Target, a DUF1653 domain-containing protein: MTEIKPGKYKHFKGAVYEVLGIAKHSETLDELVLYQHDGQYWVRPVAMFLETIERSGRIMPRFEFIGE

Starting design, a 94-residue minibinder: MSERAQKLIREIEELIEKIRALQYEYAPYTRKSEKGKELAQEILKTMEELAKRVDELARISEEARDFVRRARAFLTFHYRALMYRINGGDLDDH

This is the structural model for those sequences.
């Protein structure tokens, strides 16, 4: 399993998000990536954060690490 | 609780872990790829096996009520997420 480093990630639509860490969903026990953009916090299961997407014939990661 | 209920709980936990492992394996593949299609089908099959056991546990054990609720929450969320992805819904803003 690829470890998700805290830091800046580029979403495939271009926005830059800050990954803060991993949380656990209290009921399902899923590991959730905690990330934010413009002060809005988001969570996404780790496998879904790591998804590869296909857009307009291009295959790319949903999120790409670009630095701390 | 009964031996049957305890066995079902262990099997349910194993199937949940199998689904999670398959989801990690699936993550780098697209929905149209041969491997992606194979993994999506294996996840769906495993969810069906899970659902059957959760339904049986619900029928035979009132004591497992909270466990059943959590397993159903897992199934509901992950089934909808998988359907969303394989139908091309994975292009959202977040």
């Amino acid at each position: 399993m690829t470890e998700i480093k805290p830091g800046k990630y580029k979403h495939f639509k271009g926005a830059v998000y800050e990954v803060l860490g991993i949380a656990k969903h209290s009921e399902t026990l899923d590991e959730l990536v905690l990330y934010q953009h413009d002060g809005q916090y988001w969570v996404r299961p780790v496998a879904m954060f790591l998804e590869t997407i296909e857009r307009s014939g291009r295959i790319m990661p949903r999120f790409e690490f670009i630095g701390e | 609780m009964s031996e049957r209920a305890q066995k079902l709980i262990r099997e349910i936990e194993e199937l949940i872990e199998k689904i999670r492992a398959l989801q990690y394996e699936y993550a780098p593949y697209t929905r149209k790829s041969e491997k992606g299609k194979e993994l999506a089908q294996e996840i769906l099959k495993t969810m069906e096996e899970l659902a059957k056991r959760v339904d049986e546990l619900a029928r035979i054990s009132e004591e497992a009520r909270d466990f059943v609720r959590r397993a159903r929450a897992f199934l509901t969320f992950h089934y909808r997420a998988l359907m969303y992805r394989i139908n091309g819904g994975d292009l959202d803003d977040h």

The site includes a target helix (V46, A47, M48, L50), a stretch with several acidic residues (E27 to D30), and strands and loops bearing F12, K13, E51, T52 and R62. The binder meets it with helix 1, the loop after it, helix 3 and the C-terminal tail. All structures and changes in binding here come from computation, not experiment. Each step edits the template, meaning the best design so far, and is compared with it.

## Step 1: R20E

Binder R20, in helix 1, forms a salt bridge with target D30 and a hydrogen bond to the target T28 backbone. What does R20E do?

Prediction: The variant is far inferior by the score, and the complex cannot be modelled with confidence. A negative charge facing target D30 probably turns attraction into repulsion.

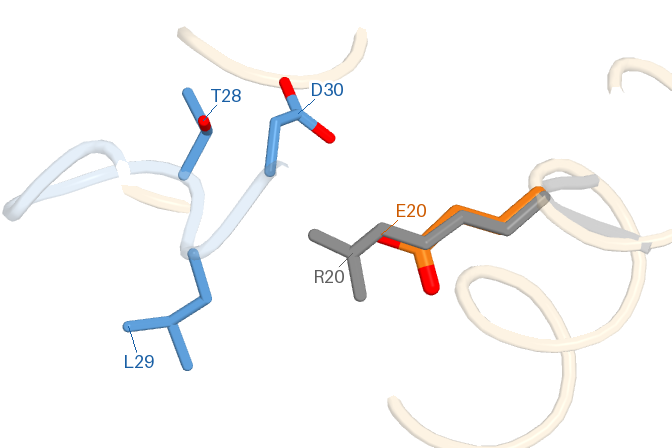
R20E laid onto the template's pose near target T28, L29 and D30, with the old side chain gray, the new one orange and target residues blue. Here and below, any dashes link polar atoms that lie close in one sampled model; the text goes by what most predictions agree on, which may be fewer bonds.

## Step 2: R20M

R20M puts a long, uncharged side chain in place of the arginine that bonds to target T28 and D30. How does it fare?

Prediction: By the score, it is inferior. M20 makes no lasting contact with the target, likely because methionine can supply neither of arginine's polar bonds.

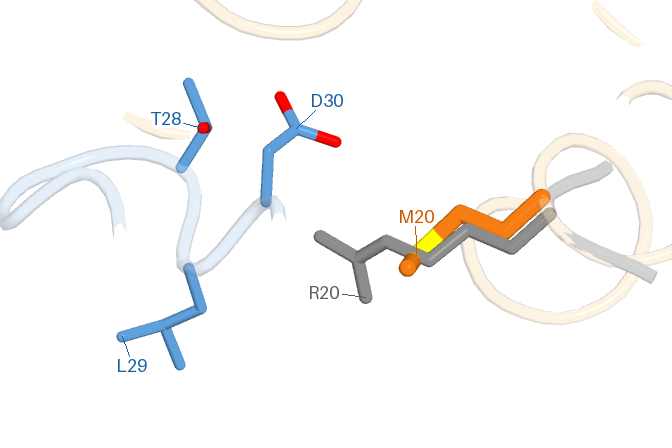
R20M beside target T28, L29 and D30.

## Step 3: Y24E

Binder Y24, in helix 1, rests against target V46, A47 and L50. What follows from Y24E?

Prediction: This design is inferior by the score. E24 only grazes target A47, and binder F77 leaves target M48. A carboxylate seems a poor substitute for a broad ring on this nonpolar patch.

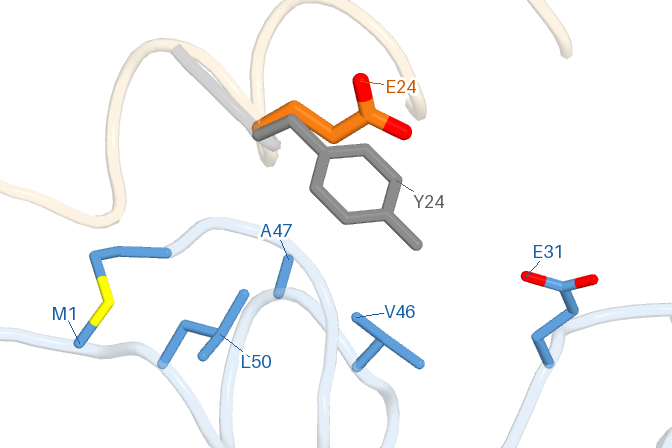
Y24E with target V46, A47 and L50.

## Step 4: R20A

R20A trims the binder's partner for target T28 and D30 to a methyl group. What is the effect?

Prediction: The score marks it as inferior. A20 has no stable target contact, and binder D92 loses its salt bridge to target R44. Alanine brings no clashing charge, so the loss of arginine's bonds appears costly in itself.

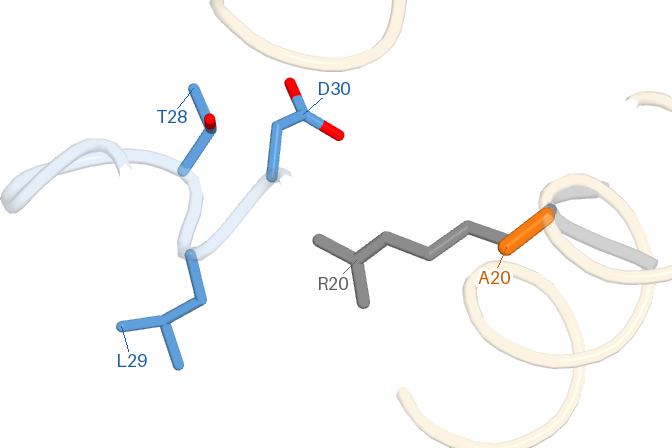
R20A near target T28, L29 and D30.

## Step 5: R20L

With R20L, a branched hydrocarbon replaces the arginine facing target T28 and D30. How does it compare?

Prediction: Leucine is inferior by the score. It just brushes target D30, and a new contact between binder K32 and target E54 does not compensate. Nonpolar bulk presumably offers little to a carboxylate and a backbone oxygen.

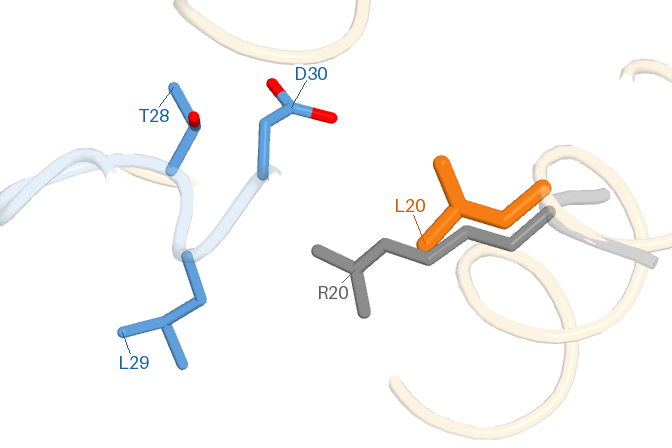
R20L facing target T28, L29 and D30.

## Step 6: R70A

Binder R70, in helix 3, lies against target E27. What happens with R70A?

Prediction: The two designs are about level by the score, and the template stays. A70 scarcely reaches target E27, which suggests that the original contact contributes little in this design.

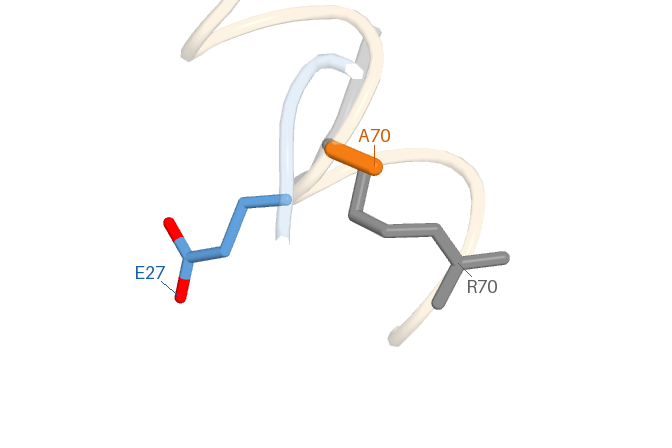
R70A next to target E27.

## Step 7: Y24D

Y24D places a short acid where the binder's ring covers target V46, A47 and L50. What results?

Prediction: The result is inferior by the score. D24 keeps only a faint contact with target A47, while binder A27 comes away from target L50 and binder F77 from target M48. Aspartate is probably too small and polar to cover the patch.

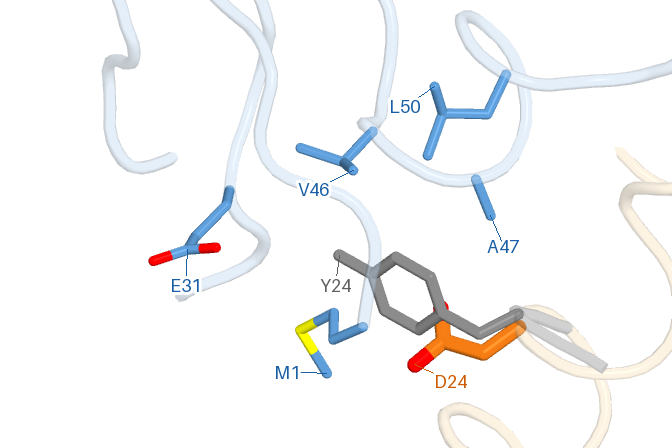
Y24D with target V46, A47 and L50.

## Step 8: L91M

In the binder's tail, L91 nestles against target F12 and I53, and its backbone hydrogen-bonds to target K13. How does L91M fare?

Prediction: By the score, little changes, and the template is kept. M91 has no persistent target contact, so leucine's packing may be dispensable.

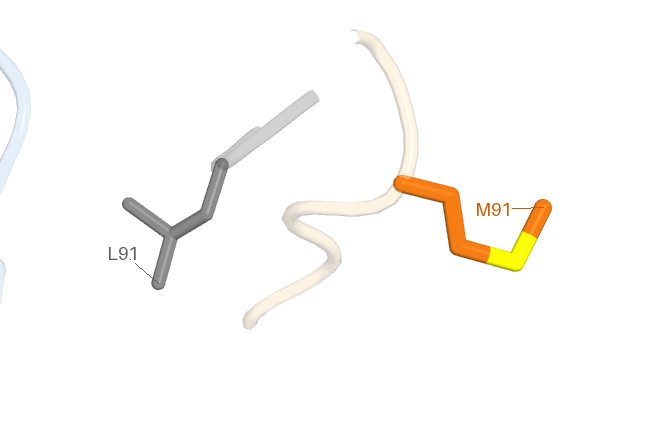
L91M with the old binder laid onto the new pose and no target residue close enough to be drawn.

## Step 9: Q23V

Binder Q23, in helix 1, only skims target A47. What does Q23V do?

Prediction: It roughly ties with the template by the score and is not adopted. V23 skims target A47 too, while binder F77 and A81 both lose contact with target M48. Neither this position nor that packing appears decisive.

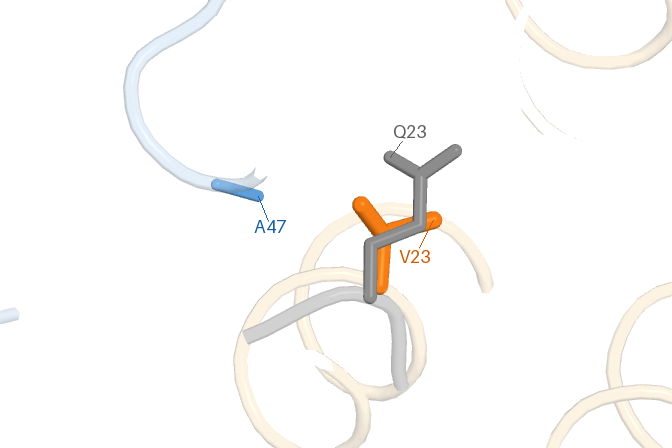
Q23V beside target A47.

## Step 10: F74H

Binder F74, in helix 3, leans on target T28. F74H introduces a smaller, polar ring. What is the outcome?

Prediction: Histidine comes out inferior by the score. It still meets target T28 and adds a hydrogen bond to target D30, but binder R20 loses its bond to the target T28 backbone and binder F77 leaves target M48. The new donor may disturb the arginine, which shares target D30 with it.

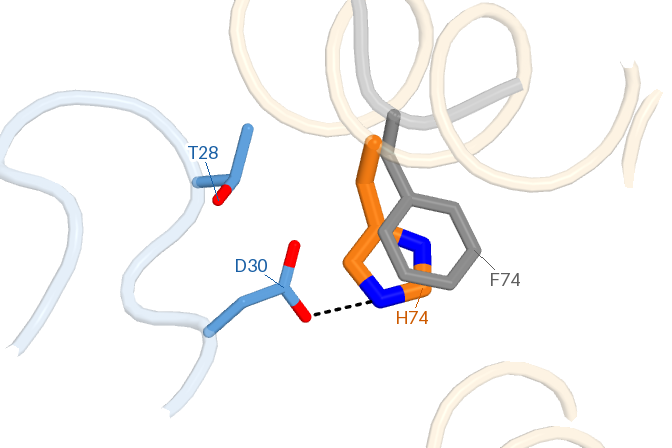
F74H with target T28 and D30.

## Step 11: R85K

Binder R85, in helix 3, lies along target E51 and forms a salt bridge with it. What comes of R85K?

Prediction: The score is much the same, so the template stands. K85 touches target E51 and T52 only lightly. Binder R20 gains packing with target D30 and binder D93 with target K13, while binder L91 loses its backbone bond to that lysine. The salt bridge to target E51 seems optional, or these shifts offset its loss.

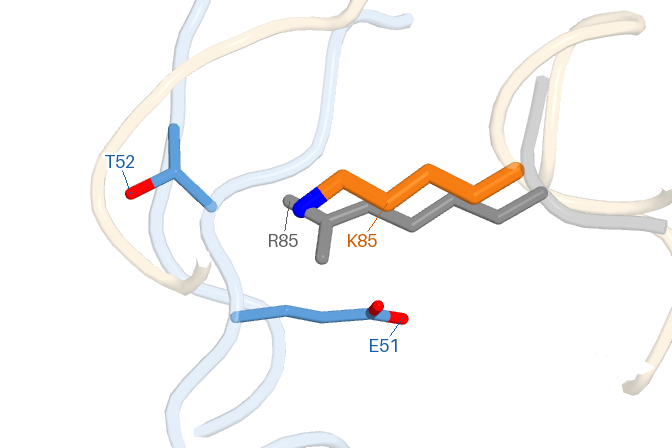
R85K near target E51 and T52.

## Step 12: R20K

R20K retains the positive charge of the binder residue that bonds to target D30 and the target T28 backbone. How does it do?

Prediction: Lysine, too, is inferior by the score. K20 hardly reaches target D30; binder F74 now packs against that aspartate, and binder F77 parts from target M48. Charge alone appears insufficient, probably because arginine's longer, forked side chain can engage both partners at once.

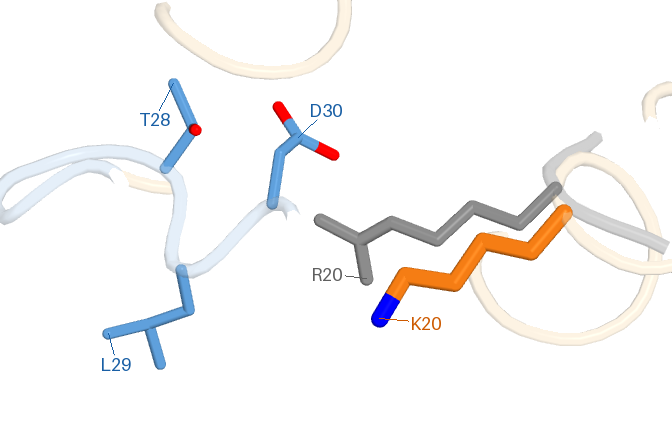
R20K with target T28, L29 and D30.

## Step 13: Y24P

Y24P puts proline in helix 1, replacing the tyrosine that sits on target V46, A47 and L50. What follows?

Prediction: By the score this variant is far inferior, and no reliable binding arrangement emerges. Proline removes the aromatic surface and, lacking a backbone NH, probably distorts the helix as well.

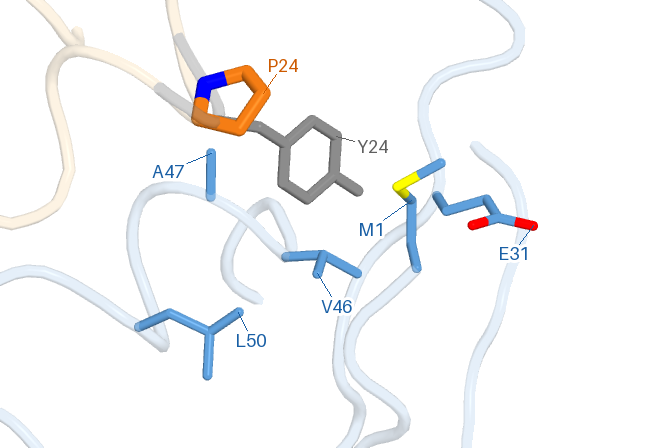
Y24P with target V46, A47 and L50.

## Step 14: L91T

L91T brings a small polar residue to the tail position that meets target F12, I53 and K13. What is the effect?

Prediction: The score shows no real difference, and the edit is not carried forward. T91 keeps the backbone bond to target K13 but loses the nonpolar packing. As with methionine, leucine's side chain seems not to be required.

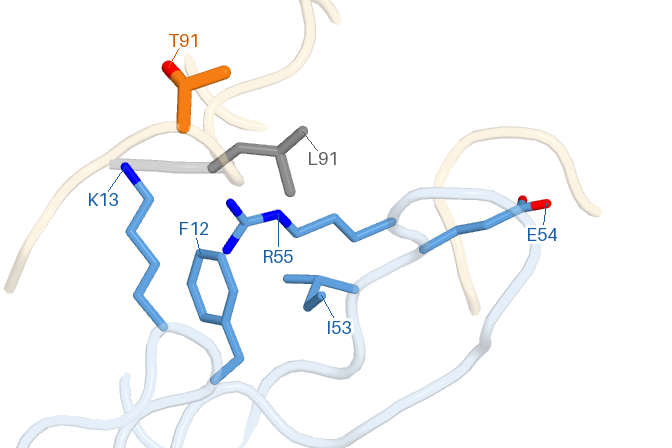
L91T among target F12, K13, I53, E54 and R55.

## Step 15: P28K

Binder P28, at the end of helix 1, hydrogen-bonds through its backbone to target T52. How does P28K compare?

Prediction: It is superior by the score and becomes the template. K28 keeps the bond, binder A27 adds another backbone hydrogen bond to target T52, and binder F77 shifts from target M48 to H25. Salt bridges from binder R69 to target E27 and binder D92 to target R44 disappear. The lysine side chain makes no evident contact, so the gain may come from freeing the backbone of proline's constraint.

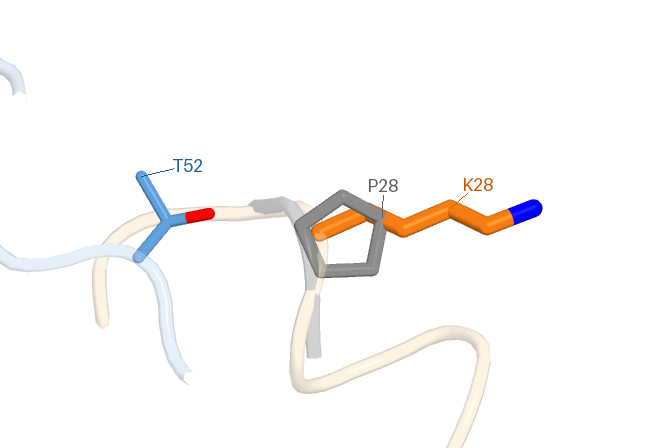
P28K beside target T52.

## Step 16: F74W

In the template carrying K28, binder F74 lightly touches target T28 and D30. What does the larger ring of F74W do?

Prediction: Tryptophan is inferior by the score. It presses on target T28 and hydrogen-bonds to target D30, but binder R20 loses its bond to the target T28 backbone. Binder F77 also leaves target H25, and backbone bonding to target H11 passes from binder H94 to D92 and D93. As with histidine, a donor at this position may interfere with the arginine.

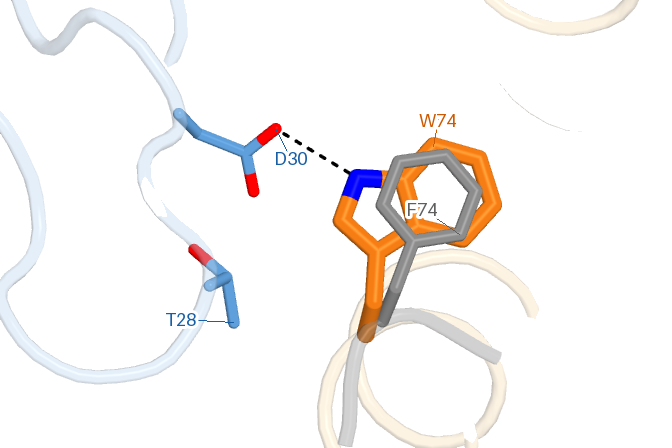
F74W with target T28 and D30.

## Step 17: Y24V

Y24V swaps the binder's ring on target V46, A47 and L50 for a small nonpolar side chain. How does it fare?

Prediction: The score rates valine inferior. V24 makes only a marginal contact with target A47, and binder A27 moves from target L50 to E51. Being nonpolar is apparently not enough without the size to span the patch.

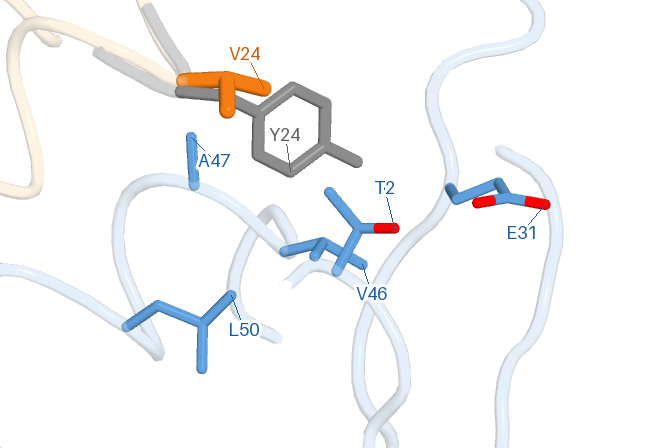
Y24V with target V46, A47 and L50.

## Step 18: Y29M

Binder Y29, in the loop after helix 1, has just a glancing contact with target T52. What happens with Y29M?

Prediction: This design is far inferior by the score. M29 touches target T52 just as lightly. Binder A27 trades target L50 for A47 and E51, and binder F77 gains contact with target D30. These changes do not explain so large a drop; the tyrosine may support the binder's own loop.

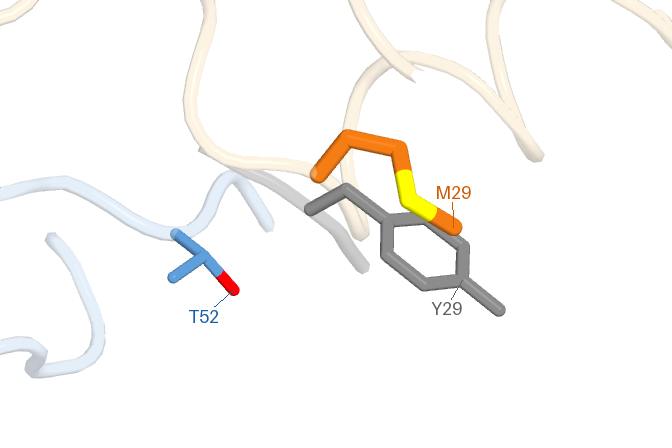
Y29M near target T52.

## Step 19: D66E

Binder D66, in helix 3, has no regular contact with the target. D66E lengthens it by one methylene. What results?

Prediction: By the score, the variant is superior, and it becomes the template. E66 also stays clear of the target, but binder R70 gains a hydrogen bond to the target S26 backbone. The effect is probably indirect: glutamate suits helices better than aspartate and may help position R70, one turn away.

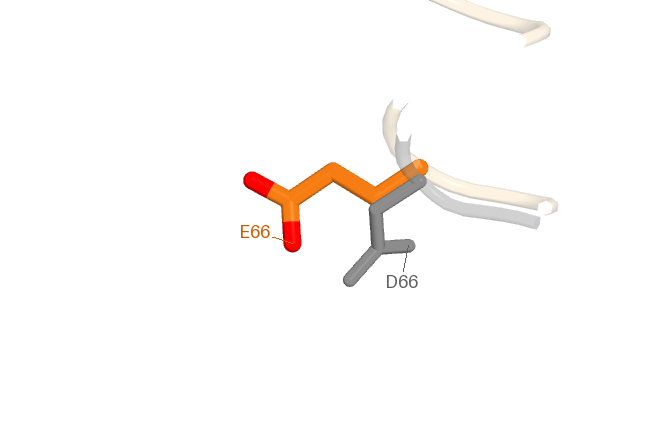
D66E, with no target residue close enough to be drawn.

## What this target wants

The best design carries P28K and D66E. It is far superior to the start by the score, and its interface is predicted with confidence.

Final sequence: MSERAQKLIREIEELIEKIRALQYEYAKYTRKSEKGKELAQEILKTMEELAKRVDELARISEEAREFVRRARAFLTFHYRALMYRINGGDLDDH

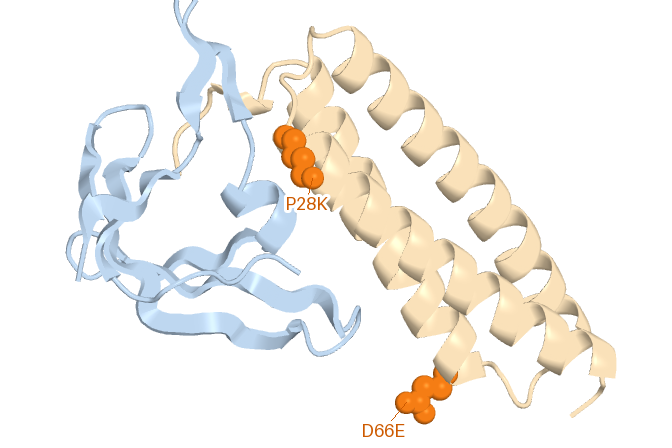
The final complex, with the target pale blue, the binder pale orange and the edited side chains K28 and E66 as orange spheres.

The predictions favor two anchors on binder helix 1. Position 20 calls for arginine, bridging target D30 and the target T28 backbone; even lysine falls short. Position 24 calls for a large ring such as tyrosine, covering target V46, A47 and L50.

Around these anchors, they favor lysine over proline at binder position 28, where the backbone bonds to target T52, along with tyrosine at 29, glutamate at 66 and phenylalanine at 74. Binder positions 23, 70, 85 and 91 tolerate the edits tried, although R70 is tested only before it gains its backbone bonds. Binder H78, bonded to target D30, and the tail residues D90 and D92 to H94 also make contacts, but their importance is untested.

For predicted binding, the things to avoid are any loss of the arginine at binder position 20, especially to an acid; small or acidic residues, and above all proline, at 24; methionine at 29; and hydrogen-bonding rings at 74, which appear to gain one bond at the expense of the arginine's.